Interviewer: A tryptophan sits on a greasy helix near the end of our target, a bacterial protein with a tyrosine-specific phosphatase domain. The target reads: MKVVTFLSQAEAERMTPTPGSAIISITDPDKPLAALPRWESVYRESFFDGGYSESTIKAMKGAFRLNYASYICSGQARKLASHIDDLVAAGREEIFVHCYFGESRSGAVAKYLQDKHGYTPNKEIRKPNRTVYELLTDPDKYEPLIQSLETQDISPERSLLSKIWYWVLVAAGVKR

The starting helical minibinder reads: SERRRELEARFRELLRQMEEAENLEELRRVMRKLAVLIKEYERAGIDIPYELLKQLFRAMIDFMYRMEERERERQ

Modelled complex:
């Protein structure tokens, strides 16, 4: 039986894994890496929980391109999906994945393993991170749109403030 | 730099309020306070730290994601 176990960082740090177990470690970019000395196979990626959509990319325009990289990006998704495929091809019957809370980011990885590879999750996947799941399934989904965004380089701070001001109007419902 | 520290503390407080915002009206109120604060930086001749501006954009992306997920839950 193929099982994916998704759990919090604290849970992953506390447990004693079965010899030969593999874990996918997802951490926040602004926090220390998870302490996983008992694990023989550790794959690491860092990105915030949350994400983006086509609507967000279009609404933020150039500002999106400057600031989206703290969320999962195409390169990270491609590497993670490839690593998962390697674990599956190696016949791993048990795969562990954690994020900070053990719910959204790791739940998306668990859902990917369930849907693509037939793994049974250890618990109900309640609110999987949508962008993580989408990009694991199709890593290049947003690349054409992101690459088409123009960047005006007058000054990083001045350009960013202008985009923030425009953004305030959009967020407040003023339309532009 | 007493003025600089004061402005940064207020900026970080507004970022916290954005993280807590649950709807557009709450976000709009924070954005109005932010607009005032940005003008205070300009009047003081003090540059807003680039890291704070990056955090602001991340907070906006996060808010949009949270609102989109809420809308999906209502479908």

How are changes judged?

Designer: Each mutant is compared with the current lead. All structures and binding outcomes are computed, not measured.

Interviewer: Take M60Y. The binder's Met60, in helix 3, rests on that tryptophan, Trp167.

Designer: This is a better predicted binder and becomes the current lead. Tyrosine keeps Trp167 and adds the target's Met60 and Ala171, while neighboring contacts shift. Its broad ring probably covers this hydrophobic patch more fully.

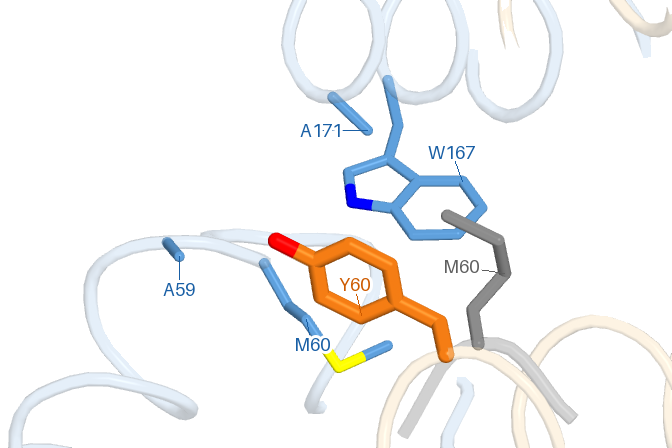
M60Y beside the target's Met60, Trp167 and Ala171, with the old side chain gray, the new one orange and target residues blue. The close-ups each come from a single predicted structure, whose polar contacts are dashed; some don't hold up in repeat predictions, and the text doesn't count them.

Interviewer: What about F57Y+I61T? In helix 3, Phe57 touches the target's Met60, Ala63, Tyr68 and Trp167, and Ile61 its Met60, Phe64 and Tyr71.

Designer: The pair gives a far poorer predicted binder, with no reliable placement. Both add hydroxyls to greasy surroundings, which may be costly, but their effects can't be separated.

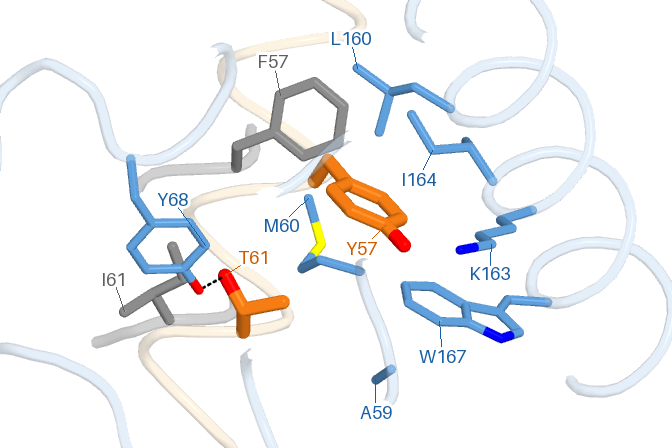
F57Y+I61T with the target's Met60, Tyr68, Ile164 and Trp167.

Interviewer: And Y65G? The binder's Tyr65 lies against the target's Gly50, Gly51 and Arg130, hydrogen-bonding to that arginine's backbone.

Designer: It is a much poorer predicted binder, and its position is uncertain. Glycine removes the ring covering these loops and may also loosen helix 3.

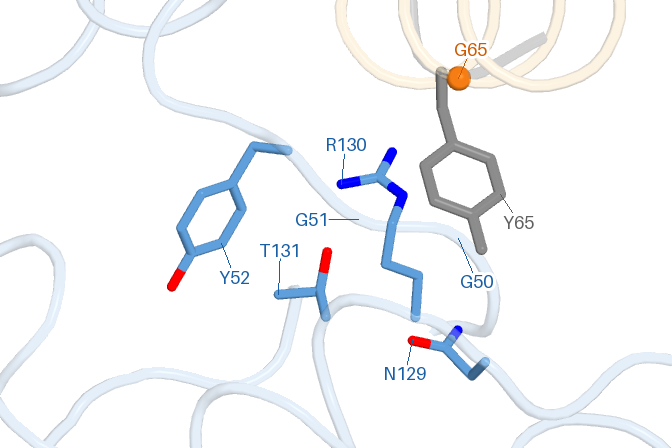
Y65G laid onto the earlier pose, near the target's Gly50, Gly51 and Arg130.

Interviewer: Y50D changes a helix 3 tyrosine that leans on the target's Tyr68.

Designer: That makes a better predicted binder, so the current lead now carries M60Y+Y50D. Aspartate only grazes Tyr68, but the binder's Leu53 now meets it, and Phe57 gains the target's Ala69. Removing the ring may let the helix settle differently.

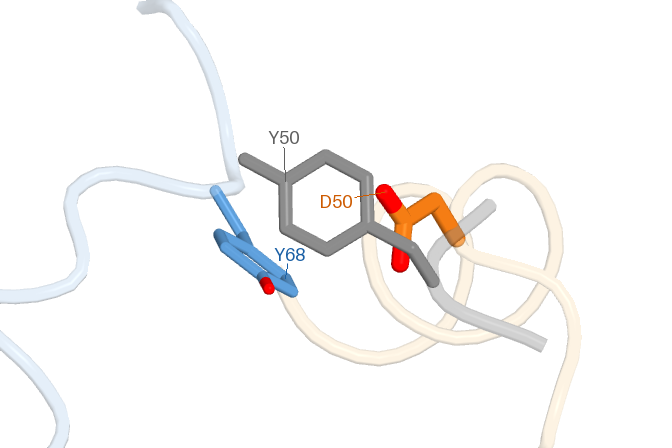
Y50D beside the target's Tyr68.

Interviewer: How does L56S+R72I fare? The binder's Leu56 touches Trp167, and its Arg72 sits near the target's like-charged Arg130.

Designer: It comes out a far poorer predicted binder, without a dependable pose. Losing leucine's hydrophobic contact could outweigh any relief from repulsion, though either change may be responsible.

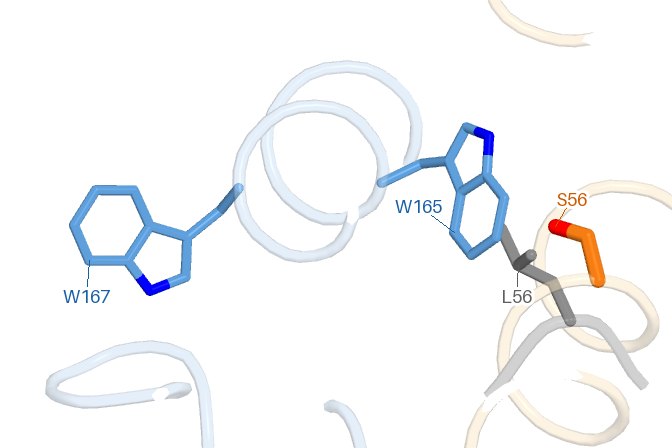
L56S near the target's Trp165 and Trp167.

Interviewer: Consider I38V+R58W. Ile38, in helix 2, meets the target's Leu161 and Trp165; Arg58, in helix 3, its Phe48, Ala69 and Tyr71.

Designer: The result is a much poorer predicted binder that finds no convincing position. Valine shortens one contact and tryptophan may crowd the other, but neither is tested alone.

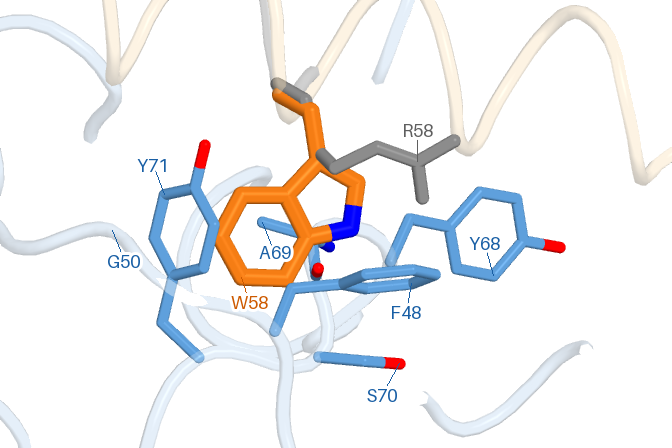
R58W laid onto the earlier pose, near the target's Phe48, Ala69 and Tyr71.

Interviewer: What does K39R do? Lys39, in helix 2, lies on the target's Trp165.

Designer: It is about as good a predicted binder, and the current lead stays. Arginine keeps that contact, presumably because either long, positive side chain can lie along the ring.

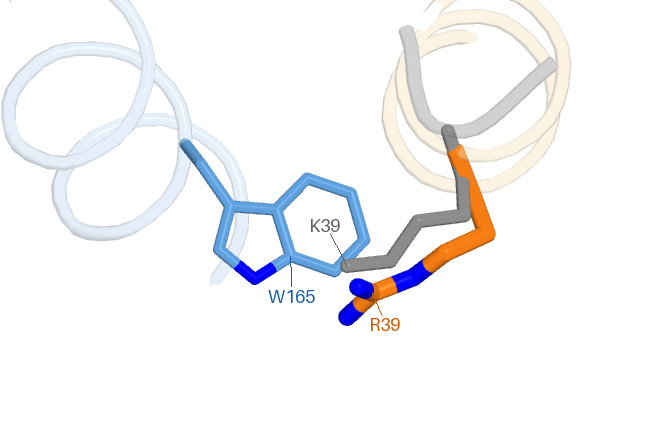
K39R beside the target's Trp165.

Interviewer: Y65N replaces the binder's tyrosine over the target's Gly51 and Arg130.

Designer: A far poorer predicted binder results, with no trustworthy pose. Asparagine can hydrogen-bond but, like glycine, offers no broad ring, suggesting that aromatic surface matters here.

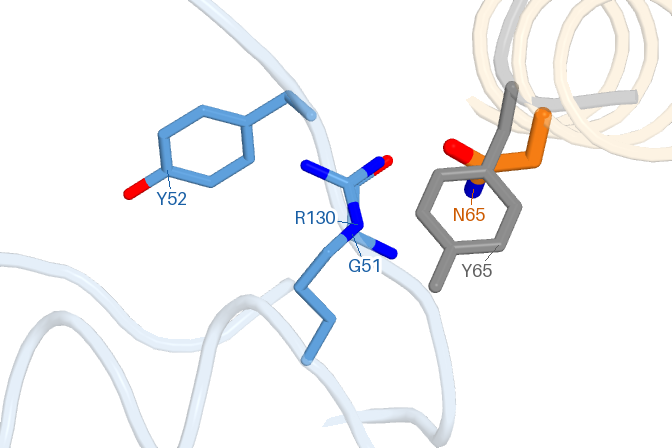
Y65N laid onto the earlier pose, near the target's Gly51, Tyr52 and Arg130.

Interviewer: And R58K, at the arginine touching the target's Phe48, Ala69 and Tyr71?

Designer: Lysine makes it a much poorer predicted binder, with its placement unresolved. Charge is preserved, so arginine's reach and flat guanidinium group probably suit these aromatic neighbors.

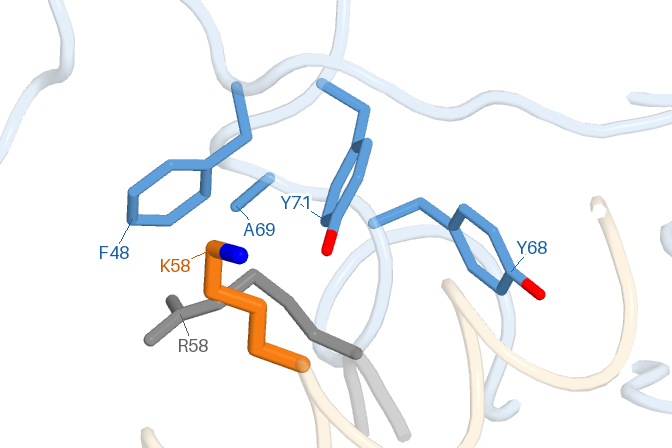
R58K with the target's Phe48, Ala69 and Tyr71.

Interviewer: Take L53M. Leu53, in helix 3, contacts the target's Tyr68 and Ile164.

Designer: This is a far poorer predicted binder, lacking a credible pose. Methionine is hydrophobic too, so its flexibility might be the cost, but the contacts don't settle that.

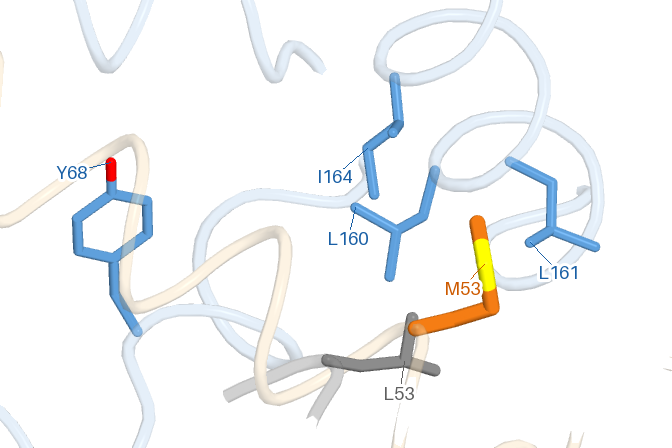
L53M with the target's Tyr68, Leu161 and Ile164.

Interviewer: What about A35Y? Ala35, in helix 2, sits against the target's Trp165.

Designer: It yields a much poorer predicted binder. Tyrosine meets the target's Val168 and Leu169 instead, while the binder's Leu34 loses Val168 and Ile38 loses Leu161. The ring probably wedges the helices apart.

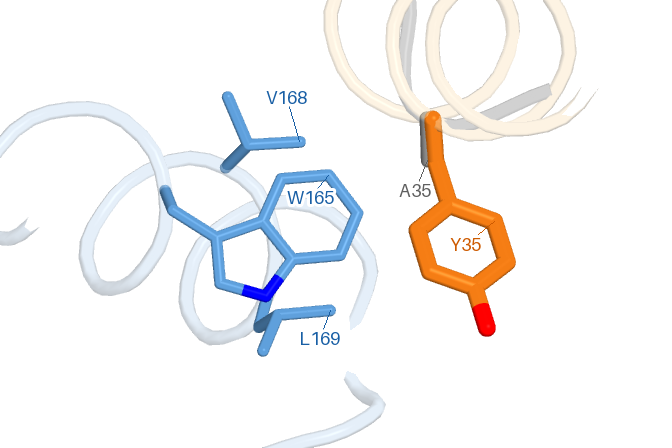
A35Y with the old binder laid onto the new pose, near the target's Trp165, Val168 and Leu169.

Interviewer: L56R alters the binder's leucine against Trp167.

Designer: That mutant is a far poorer predicted binder, and no clear pose emerges. Arginine can pair with tryptophan, but this spot seems to prefer a nonpolar side chain, consistent with the serine mutant.

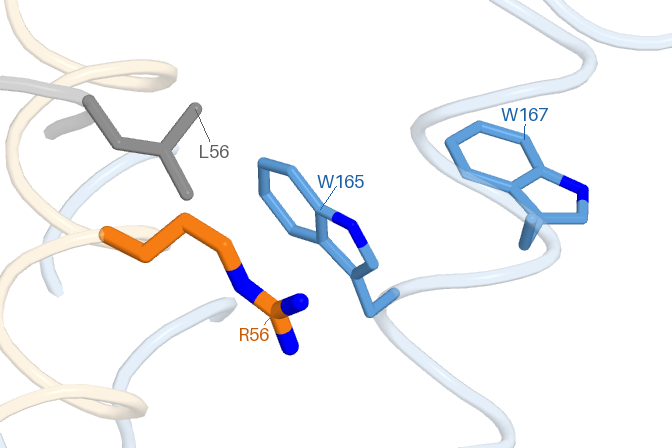
L56R near the target's Trp165 and Trp167.

Interviewer: How about L53V+K54A? Both binder residues touch the target's Tyr68, and Leu53 also meets Ile164.

Designer: Together they make a much poorer predicted binder. Valine keeps only Ile164, alanine has no lasting contact, and several helix 2 contacts disappear. Shortening both side chains may unseat the binder, though I can't apportion the loss.

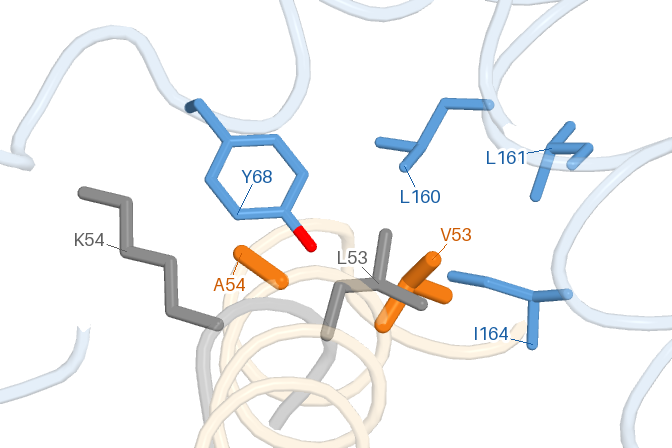
L53V+K54A with the target's Tyr68 and Ile164.

Interviewer: And R28Q+K54N? Arg28, in helix 2, touches the target's Ala172, while Lys54 lies along Tyr68.

Designer: This is a far poorer predicted binder, with no secure placement. Both changes sacrifice length and positive charge, and either loss could matter.

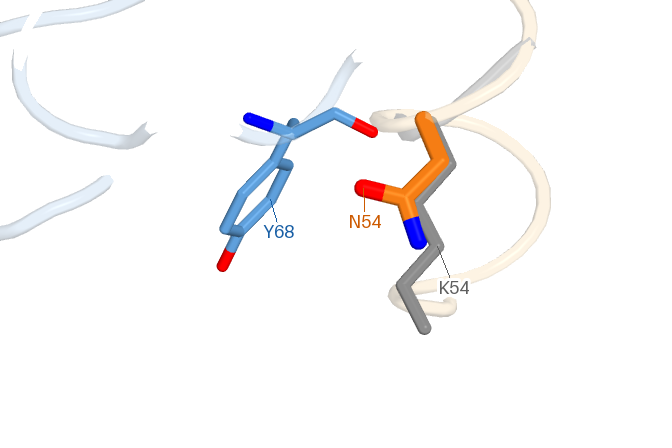
K54N laid onto the earlier pose, beside the target's Tyr68.

Interviewer: Consider R32Y. The binder's Arg32 touches the target's Ala172 and hydrogen-bonds to its backbone.

Designer: We get a much poorer predicted binder. Tyrosine only brushes Ala172, the hydrogen bond goes, and the binder's Leu34, Ile38 and Phe57 each lose a contact. Arginine likely anchors the end of this target helix.

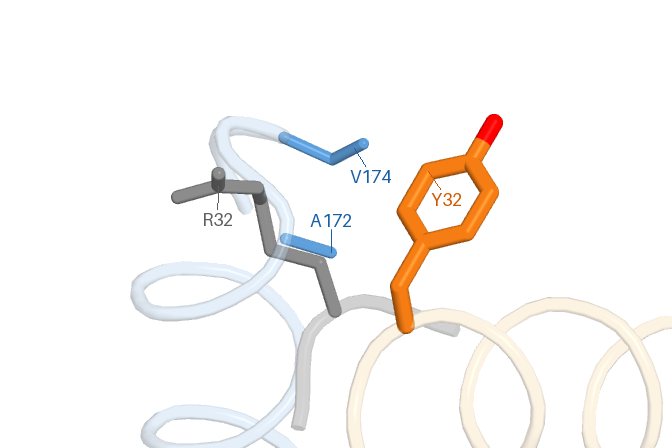
R32Y near the target's Ala172 and Val174.

Interviewer: What happens with L24K+Y65W? The binder's Leu24, in helix 2, has no consistent target contact; Tyr65 covers Gly51 and Arg130.

Designer: The pair is a better predicted binder and becomes the current lead. Tryptophan keeps both contacts and adds the target's Tyr52, while lysine stays off the interface. The larger ring is a plausible explanation, but L24K may contribute indirectly.

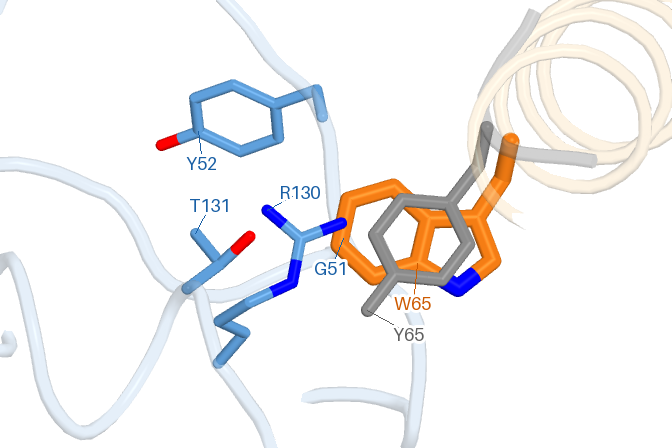
Y65W with the target's Gly51, Tyr52 and Arg130.

Interviewer: And L53F, at the leucine touching the target's Tyr68 and Ile164?

Designer: It is neither a better nor a poorer predicted binder, so the current lead stands. Phenylalanine keeps both contacts and adds Leu161. Given the methionine and valine mutants, this position may need both bulk and a firm shape.

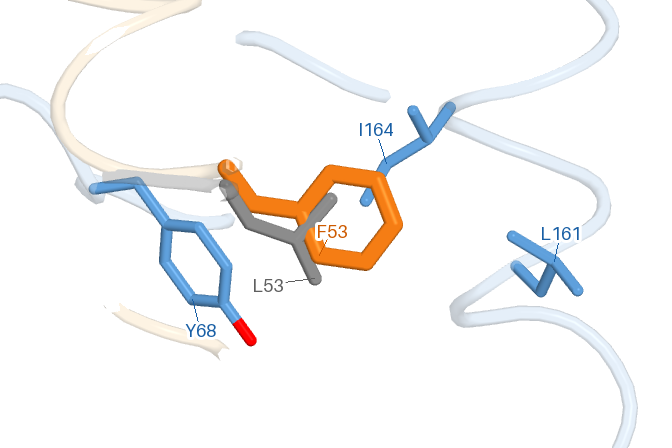
L53F with the target's Tyr68, Leu161 and Ile164.

Interviewer: Which design is best overall?

Designer: The one carrying L24K+Y50D+M60Y+Y65W, a far better predicted binder than the start, with a confidently modelled interface. It reads: SERRRELEARFRELLRQMEEAENKEELRRVMRKLAVLIKEYERAGIDIPDELLKQLFRAYIDFMWRMEERERERQ

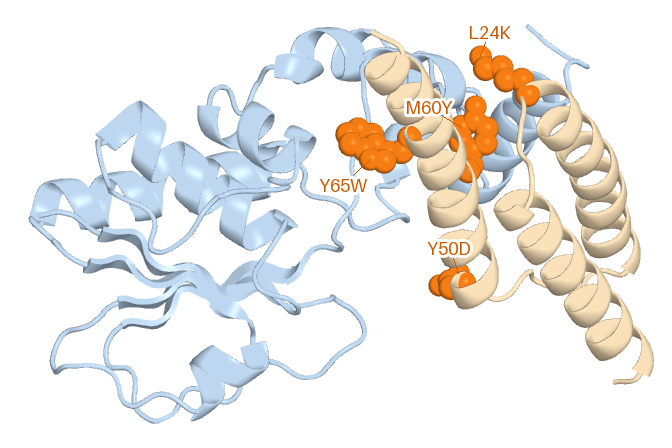
The final complex, with the target pale blue, the binder pale orange and changed side chains as orange spheres.

Interviewer: What does this target want from a binder?

Designer: The predictions favor a hydrophobic core on helix 3. Leu56, Phe57 and Tyr60 surround the target's Trp167, Ile61 meets its Met60 and Tyr71, and leucine or phenylalanine at 53 covers its Tyr68 and Ile164. They also favor a large aromatic at 65, over the target's Gly51, Tyr52 and Arg130, arginine at 58 by its Phe48, and aspartate over tyrosine at 50.

On helix 2, they favor arginine at 32 for the target's Ala172 backbone, with a small residue at 35 and lysine or arginine at 39 against Trp165. They disfavor polar changes in the core, bulk at 35 and losing the ring at 65. Even similar-looking changes, such as R58K and L53M, can sharply weaken predicted binding.